# Fitting a helical minibinder to HU-beta

How do you cover a greasy patch when it is ringed with charges? The site before us offers phenylalanines and methionine at its centre, with lysines, arginines and an acidic tail around the edge. A binder has to negotiate all of them. Our target is the DNA-binding protein HU-beta from Arcicella, and we begin with a three-helix minibinder of 68 residues.

Target sequence: MTKQALIEAIAVKTHHAEGLVSEIIEAFKSEVMQQVSSGNQITIRRFGTFKSVTRKAKVLRKIQSKEIVELPERTIVKFVPSKEFKVEGSRSLQASDDY

Starting binder: SDEEQRAFVRIMSKLIKSNFKEGPQKSERAREVVKEFREKVEGASPVERFAEAMNAFFEIEDILDEES

Predicted complex (target, then binder):
């Protein structure tokens, strides 16, 4: 399933234009990544916080044929659910079981 | 409110599922991220699983951007 096919499905489900759905999704992604890259946090009340976490480079020494497997030192986005979301969200998250 | 949050979660879950399907086809690093996610959330609560899925989603996006 492509991103475009997903956008089309969401637009049908929400009764919104595909262009609007696409813009909202991209703006959300871009804003989260931009704010977190700047060292800020995004807190959405009753839902959670997006923040940065630095992944330390890790040298997996000897893997039989390869001494080093992955060593990226990078900043990634981490989502931390709020207390309220932990209580209320668990009732609405059965669809997430299929990852 | 609750209805809006529920809708957002559903949309994000679909976006994450799409990302977890297509990412590994484009990148072995993305494949490892999905594999690690599945091991990490074994036995986790639905909220913890969603949070970890969000984390993996952004990590895969970074990988695909970096490798493009």
């Amino acid at each position: 399933m492509t991103k475009q096919a997903l956008i089309e499905a969401i637009a049908v489900k929400t009764h919104h234009a595909e262009g609007l759905v696409s813009e909202i999704i991209e703006a959300f992604k871009s804003e989260v990544m931009q704010q977190v890259s700047s060292g800020n946090q995004i807190t959405i009340r009753r839902f959670g916080t997006f923040k940065s976490v630095t992944r330390k480079a890790k040298v997996l020494r000897k893997i039989q044929s390869k001494e080093i497997v992955e060593l990226p030192e990078r900043t990634i986005v981490k989502f931390v659910p709020s207390k309220e979301f932990k209580v209320e969200g668990s009732r609405s998250l059965q669809a997430s079981d299929d990852y | 409110s609750d209805e809006e949050q529920r809708a957002f979660v559903r949309i994000m879950s679909k976006l994450i599922k799409s990302n977890f399907k297509e990412g590994p086809q484009k990148s072995e690093r993305a494949r490892e991220v999905v594999k690690e996610f599945r091991e990490k959330v074994e036995g986790a609560s639905p909220v913890e699983r969603f949070a970890e899925a969000m984390n993996a989603f952004f990590e895969i996006e970074d990988i695909l951007d970096e490798e493009s």

Every structure here is a model, and every verdict on binding is a prediction drawn from it, with nothing measured. Each candidate is made from the best design so far, the incumbent, and compared with it. Mutations are always in the binder.

## Helix 1 and the target's tail

We start with V9M and F20T. Owing to this pair, the complex is predicted to weaken. In the incumbent, V9 rests against the target's F85 and L93, and F20 against the target's terminal Y99. The candidate has no reliable pose, so we cannot inspect its contacts. Methionine may crowd the first spot, or threonine may leave the tyrosine uncovered, but we cannot separate the two. We keep the starting design.

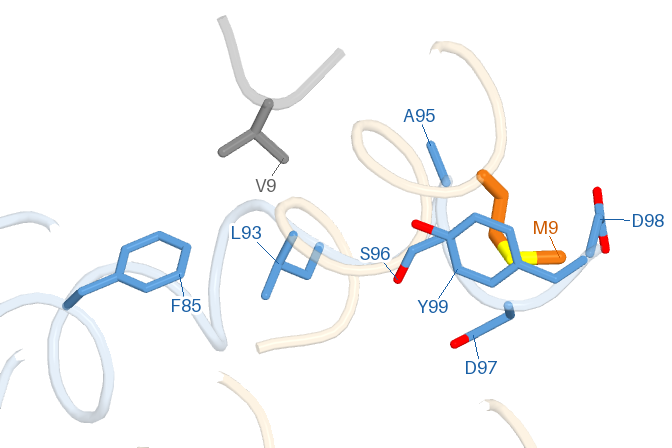
V9M laid onto the earlier design's pose near target F85, L93 and Y99, with the old side chain gray, the new one orange and target residues blue. Each close-up shows one of several predicted models, with close polar atoms joined by dashes; a bond that most other predictions lack is treated as absent in the text.

For R10P, the predicted outcome is essentially no change in affinity. Neither arginine nor proline makes lasting contact with the target from here. Proline usually strains a helix, yet no cost shows up, and the incumbent stays.

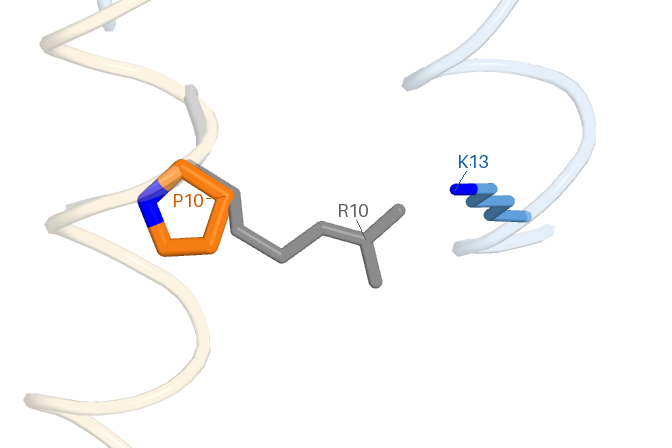
R10P with the target's K13.

## Helix 3 and the target's strands

As for M54H, the binder is expected to bind worse. M54 lies against the target's F50 and F79, and with histidine the model cannot place the binder confidently. A stiff, polar ring probably suits this aromatic surface less well than flexible, oily methionine. We keep M54.

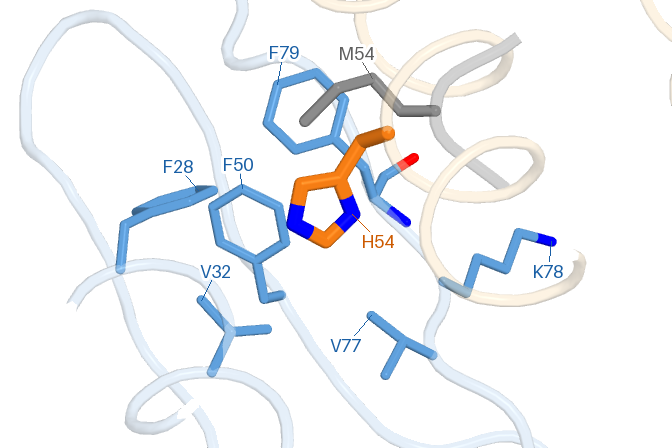
M54H laid onto the earlier design's pose among target F28, V32, F50 and F79.

With D62Q, the modelled complex strengthens. The aspartate only grazes the target's M33, R74, T75 and I76, whereas glutamine hydrogen-bonds to the backbone of T75. It is longer, uncharged and able to donate a hydrogen bond, any of which could help at a strand's edge. Elsewhere, binder K14 no longer sits close to the like-charged target K13. This candidate becomes the incumbent.

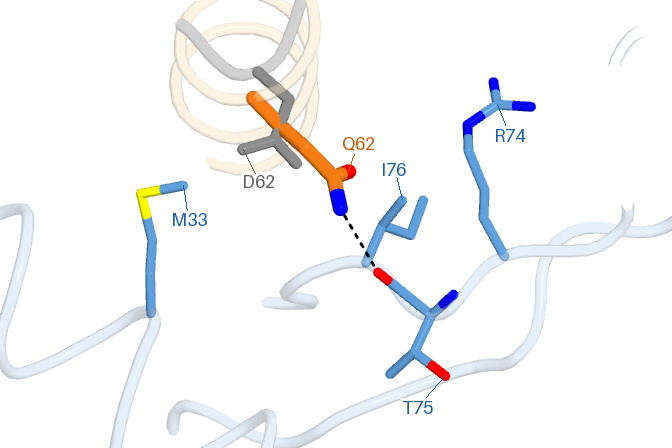
D62Q beside target M33, R74, T75 and I76.

## Helices 1 and 2 along the rim

For Q5R with E28P, the prediction is a loss of affinity. Q5 hydrogen-bonds to the backbone of target R46 and leans on target F47 and F85. Arginine keeps the packing but trades that bond for a salt bridge to target E88. In helix 2, position 28 moves from target K62 to V69, and binder R31 comes near both K62 and the target's oppositely charged E67. The lost backbone bond or the proline could be responsible. Notice that new salt bridges do not rescue the candidate, which we drop.

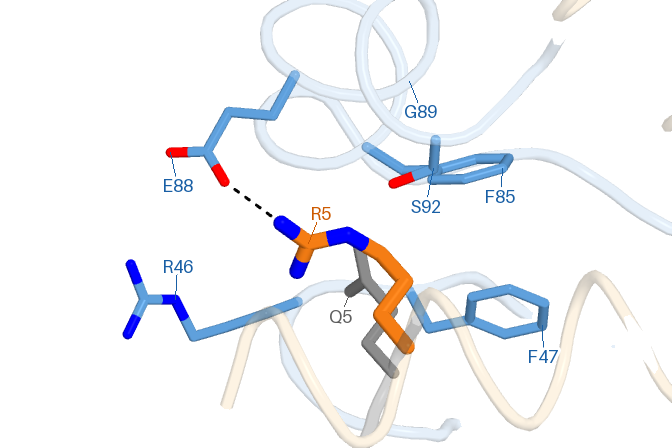
Q5R with target R46, F47, F85 and E88.

As for K17R with E28I, the binder should bind about as well as before, by the model's estimate. Arginine lies against target Y99 just as lysine does. Isoleucine keeps the contact with target K62 and adds V69, while binder R29 finds the backbone of target E70. These extra rim contacts bring no evident net gain, and neither mutation is kept.

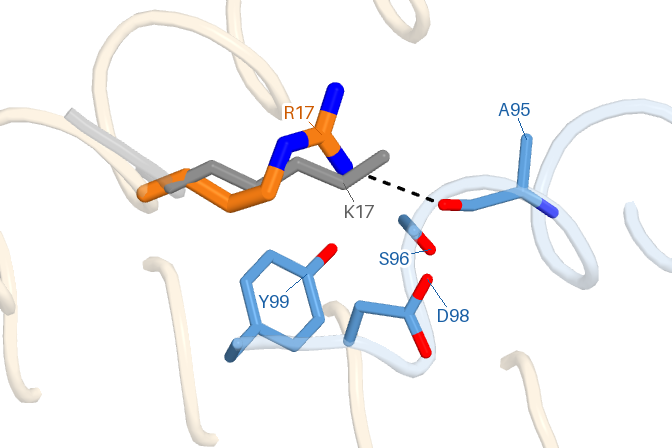
K17R near target A95, S96, D98 and Y99.

## The strand edge and the helix 1 tip

With Q62L, the predicted complex holds about as firmly as before. Leucine cannot hydrogen-bond to target T75 and settles against target M33 and R74 instead, while binder E28 gains a salt bridge to target K62. So that backbone bond is replaceable, and perhaps part of glutamine's advantage is simply being rid of the short, charged aspartate. Q62 stays.

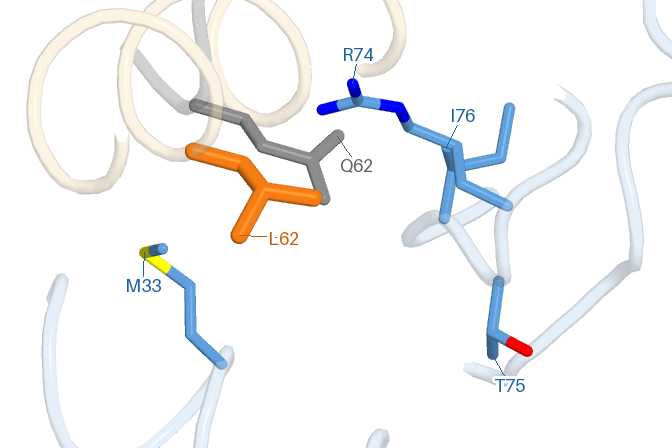
Q62L beside target M33, R74, T75 and I76.

For E22L, we get no real change in predicted affinity. This position at the end of helix 1 has no persistent contact with the target as either residue. A hydrophobic side chain presumably needs something to bury itself against, and we leave it out.

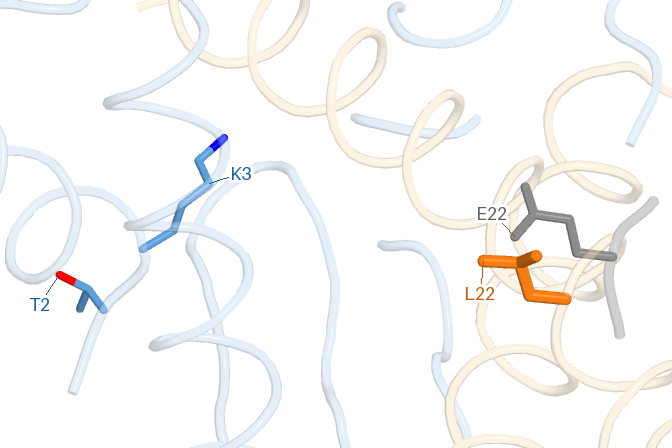
E22L with the target's T2 and K3.

## Charged and polar neighbours of the core

As for R29E with E59Y, the binder ends up with much the same predicted binding. Position 29, in helix 2, stays against target L71 and turns a like-charge encounter with target R74 into a salt bridge. Position 59, in helix 3, gives up its salt bridges to target R55 and R74, with tyrosine lying against both and still touching I76. Binder E66 also pairs with R74, and binder E28 with target K62. Gains and losses may cancel, and the incumbent stands.

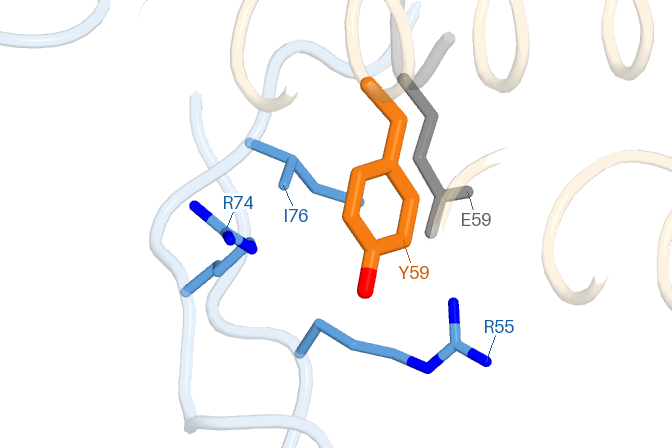
E59Y with target R55, R74 and I76.

With S13T and Q62M, the complex is computed to stay about as stable. In helix 1, the serine's hydrogen bond to target Y99 gives way to simple packing by threonine. Methionine at 62 exchanges the bond to target T75 for contact with M33 and I76. As with leucine, a nonpolar chain seems an adequate substitute there, but we adopt neither mutation.

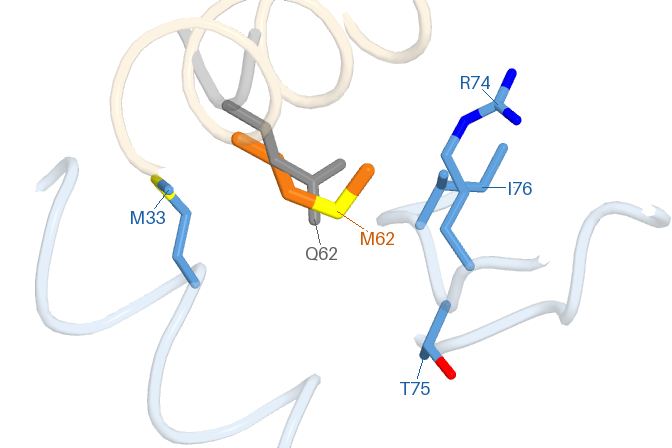
Q62M beside target M33, R74, T75 and I76.

For F57Q with E61R, the predicted outcome is a large loss of affinity. Both of these helix 3 residues lie against the target's K29, and E61 forms a salt bridge with it. The candidate yields no trustworthy pose. Plausibly, the lysine loses an aromatic surface for its carbon chain and meets a positive charge where it had a negative partner. We cannot apportion the blame, and we discard both.

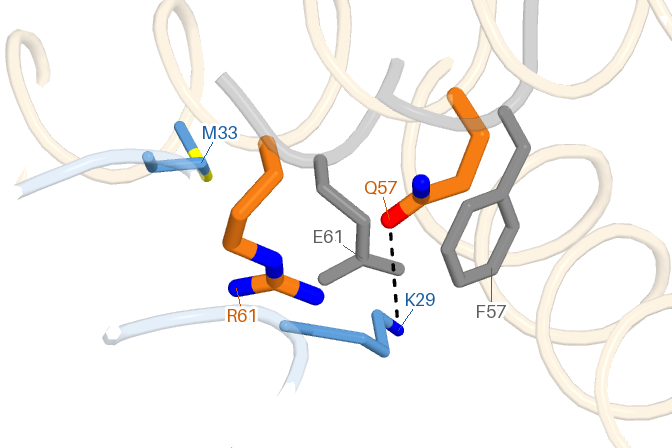
F57Q and E61R with target K29 and M33.

As for R29M with N55T, the binder is predicted to bind better. Methionine keeps the contact with target L71 without holding a positive charge near R74. Threonine, in helix 3, does what asparagine does, lying against target K78 and hydrogen-bonding to the backbone of F79. Binder F58 now reaches target F28 and K29, although binder F57 leaves K29 and binder E36 loses its salt bridge to target R55. Relief of repulsion is a tempting explanation, but R29E also removes it, in a pair that gains nothing. We credit the two mutations jointly, and this is our new incumbent.

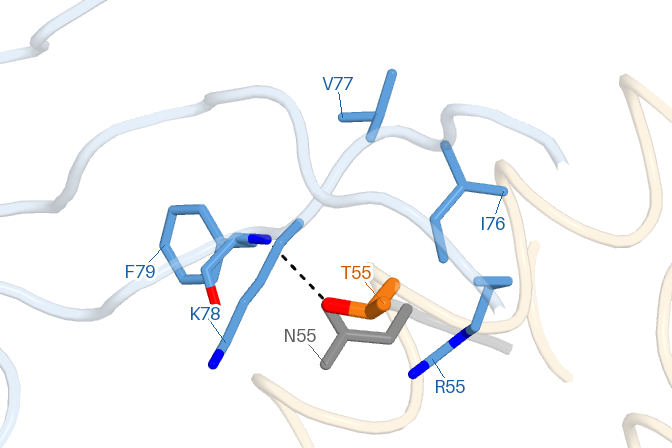
N55T with target R55, K78 and F79.

## The tail and the target's K29–M33 helix

Owing to K17R with Q62F, the modelled complex weakens. Arginine now only skims target S96, D98 and Y99. Phenylalanine abandons the bond to target T75 and contacts M33, I76 and V77. Some contacts appear nearby, but binder A51 leaves target F79 and binder F58 leaves target F28. Since leucine and methionine are tolerated at 62, a rigid ring may be too bulky, though K17R could contribute. We keep neither.

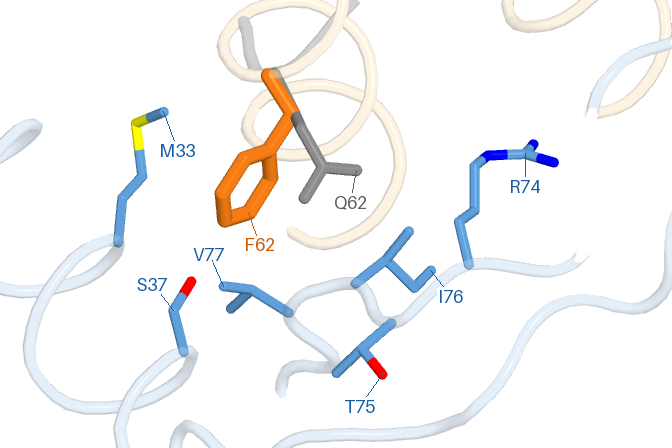
Q62F with target M33, T75, I76 and V77.

For S13T with K17R, the prediction is lower affinity. Threonine loses the hydrogen bond to target Y99 and hardly meets the tail, while arginine leaves Y99 for the backbone of D97 and D98. Helix 1 gains some contacts, but binder V9 parts from target L93 and binder M12 from target F28. Each mutation has appeared in a neutral pair, so perhaps together they unsettle the tail. The contacts do not settle the question, and the incumbent remains.

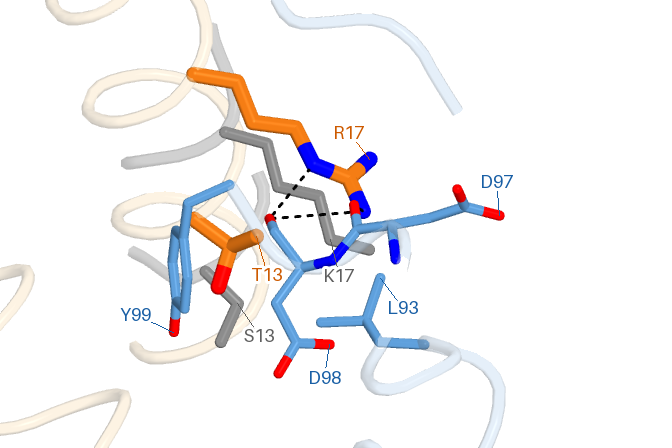
S13T and K17R with target L93, D97, D98 and Y99.

As for D65Y, the binder's expected affinity is about what it was. The aspartate, late in helix 3, only brushes target K29 and M33, and tyrosine finds no stable partner. The position seems too peripheral to use a large ring, so we keep D65.

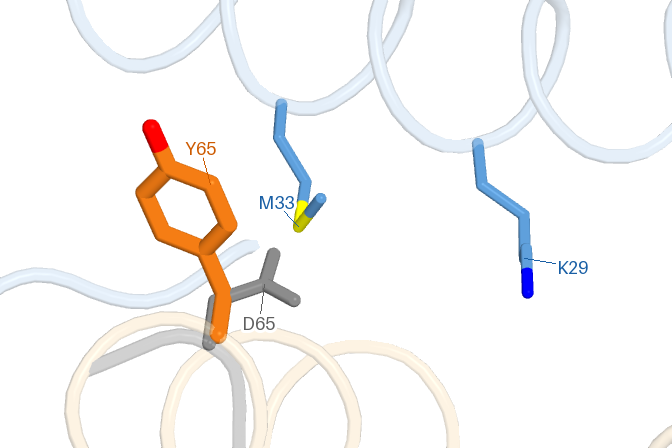
D65Y with target K29 and M33.

Owing to A53V with E61Q, the complex is predicted to weaken sharply. A53, in helix 3, touches target Y99, and valine loses that contact. Glutamine still reaches target K29 and also touches M33, but a neutral hydrogen bond replaces the salt bridge. The pose shifts, taking binder Q5 off target F47 and binder F8 off target F28. Both candidates that remove E61's charge fare very badly, which suggests it matters, although each carries another mutation. Branched valine may also crowd out the tyrosine. We drop the pair.

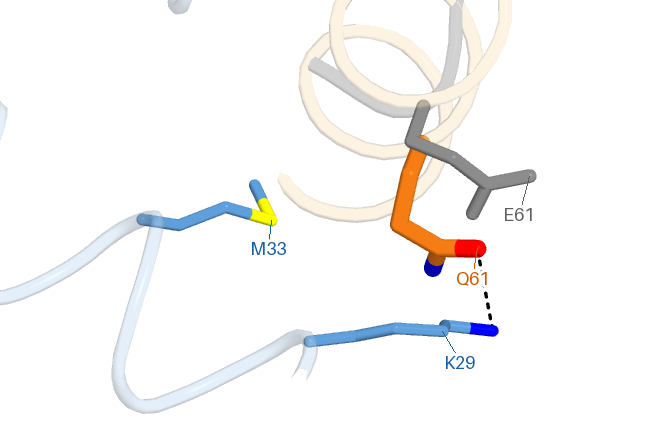
E61Q with target K29 and M33.

## Helix 1 and the target's two ends

For D2S with K14V, the predicted outcome is a gain of affinity. D2 sits near the like-charged target E88, which neutral serine scarcely touches. K14 lies against target L6, and valine covers both L6 and M1. Binder I11 also meets L6, and binder F57 and E61 gain packing on target K29 and M33, respectively. Less repulsion and a more hydrophobic patch could each help, evidently enough to outweigh losses that include binder S13's hydrogen bond to Y99. We carry both mutations forward.

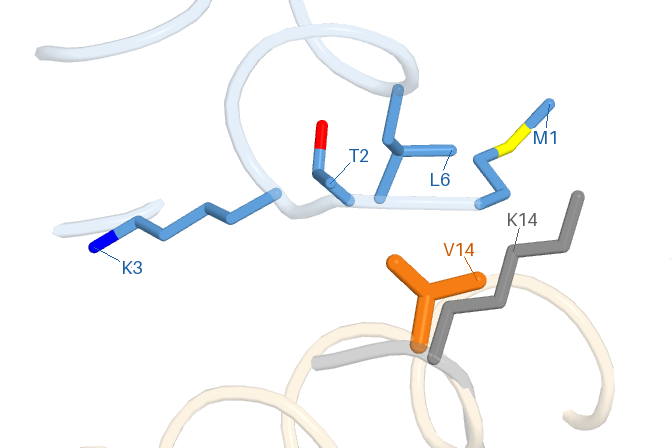
K14V with target M1, T2, K3 and L6.

## What the target wants

That candidate is the overall best. It carries D2S, K14V, R29M, N55T and D62Q, and its predicted binding is far better than the starting design's, with a confidently modelled interface.

Final binder: SSEEQRAFVRIMSVLIKSNFKEGPQKSEMAREVVKEFREKVEGASPVERFAEAMTAFFEIEQILDEES

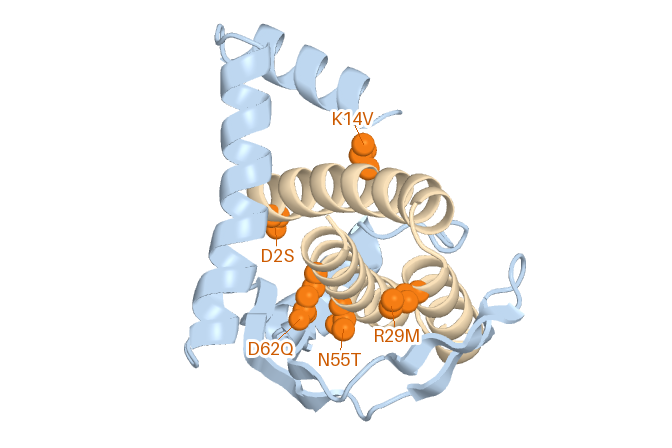
The final complex, with the target pale blue, the binder pale orange and the side chains that differ from the start as orange spheres.

The predictions favor a hydrophobic centre. Binder F8, V9, M12, V47, F50, M54 and F58 cover the target's F28, F47, F50, F79 and F85, and M54 is the one tested alone. Binder I11, V14 and L15 extend that surface over target L6, while binder I16, F20, F37 and a small A53 surround the target's Y99.

Around this centre, the models favor binder E61 and F57 against target K29, and backbone hydrogen bonds from binder Q5, T55 and Q62. Position 62 prefers glutamine to aspartate and also appears to accept leucine or methionine. Neutral residues at binder positions 2, 14 and 29 belong to the improved designs, though each arrives in a pair.

What the predictions discourage is histidine at 54 and, less certainly because the evidence comes from pairs, removing the acid at 61, a polar residue at 57, more bulk at 9 or 53, an aromatic ring at 62, and S13T together with K17R. Large hydrophobic residues at the outlying positions 22 and 65 bring no predicted benefit.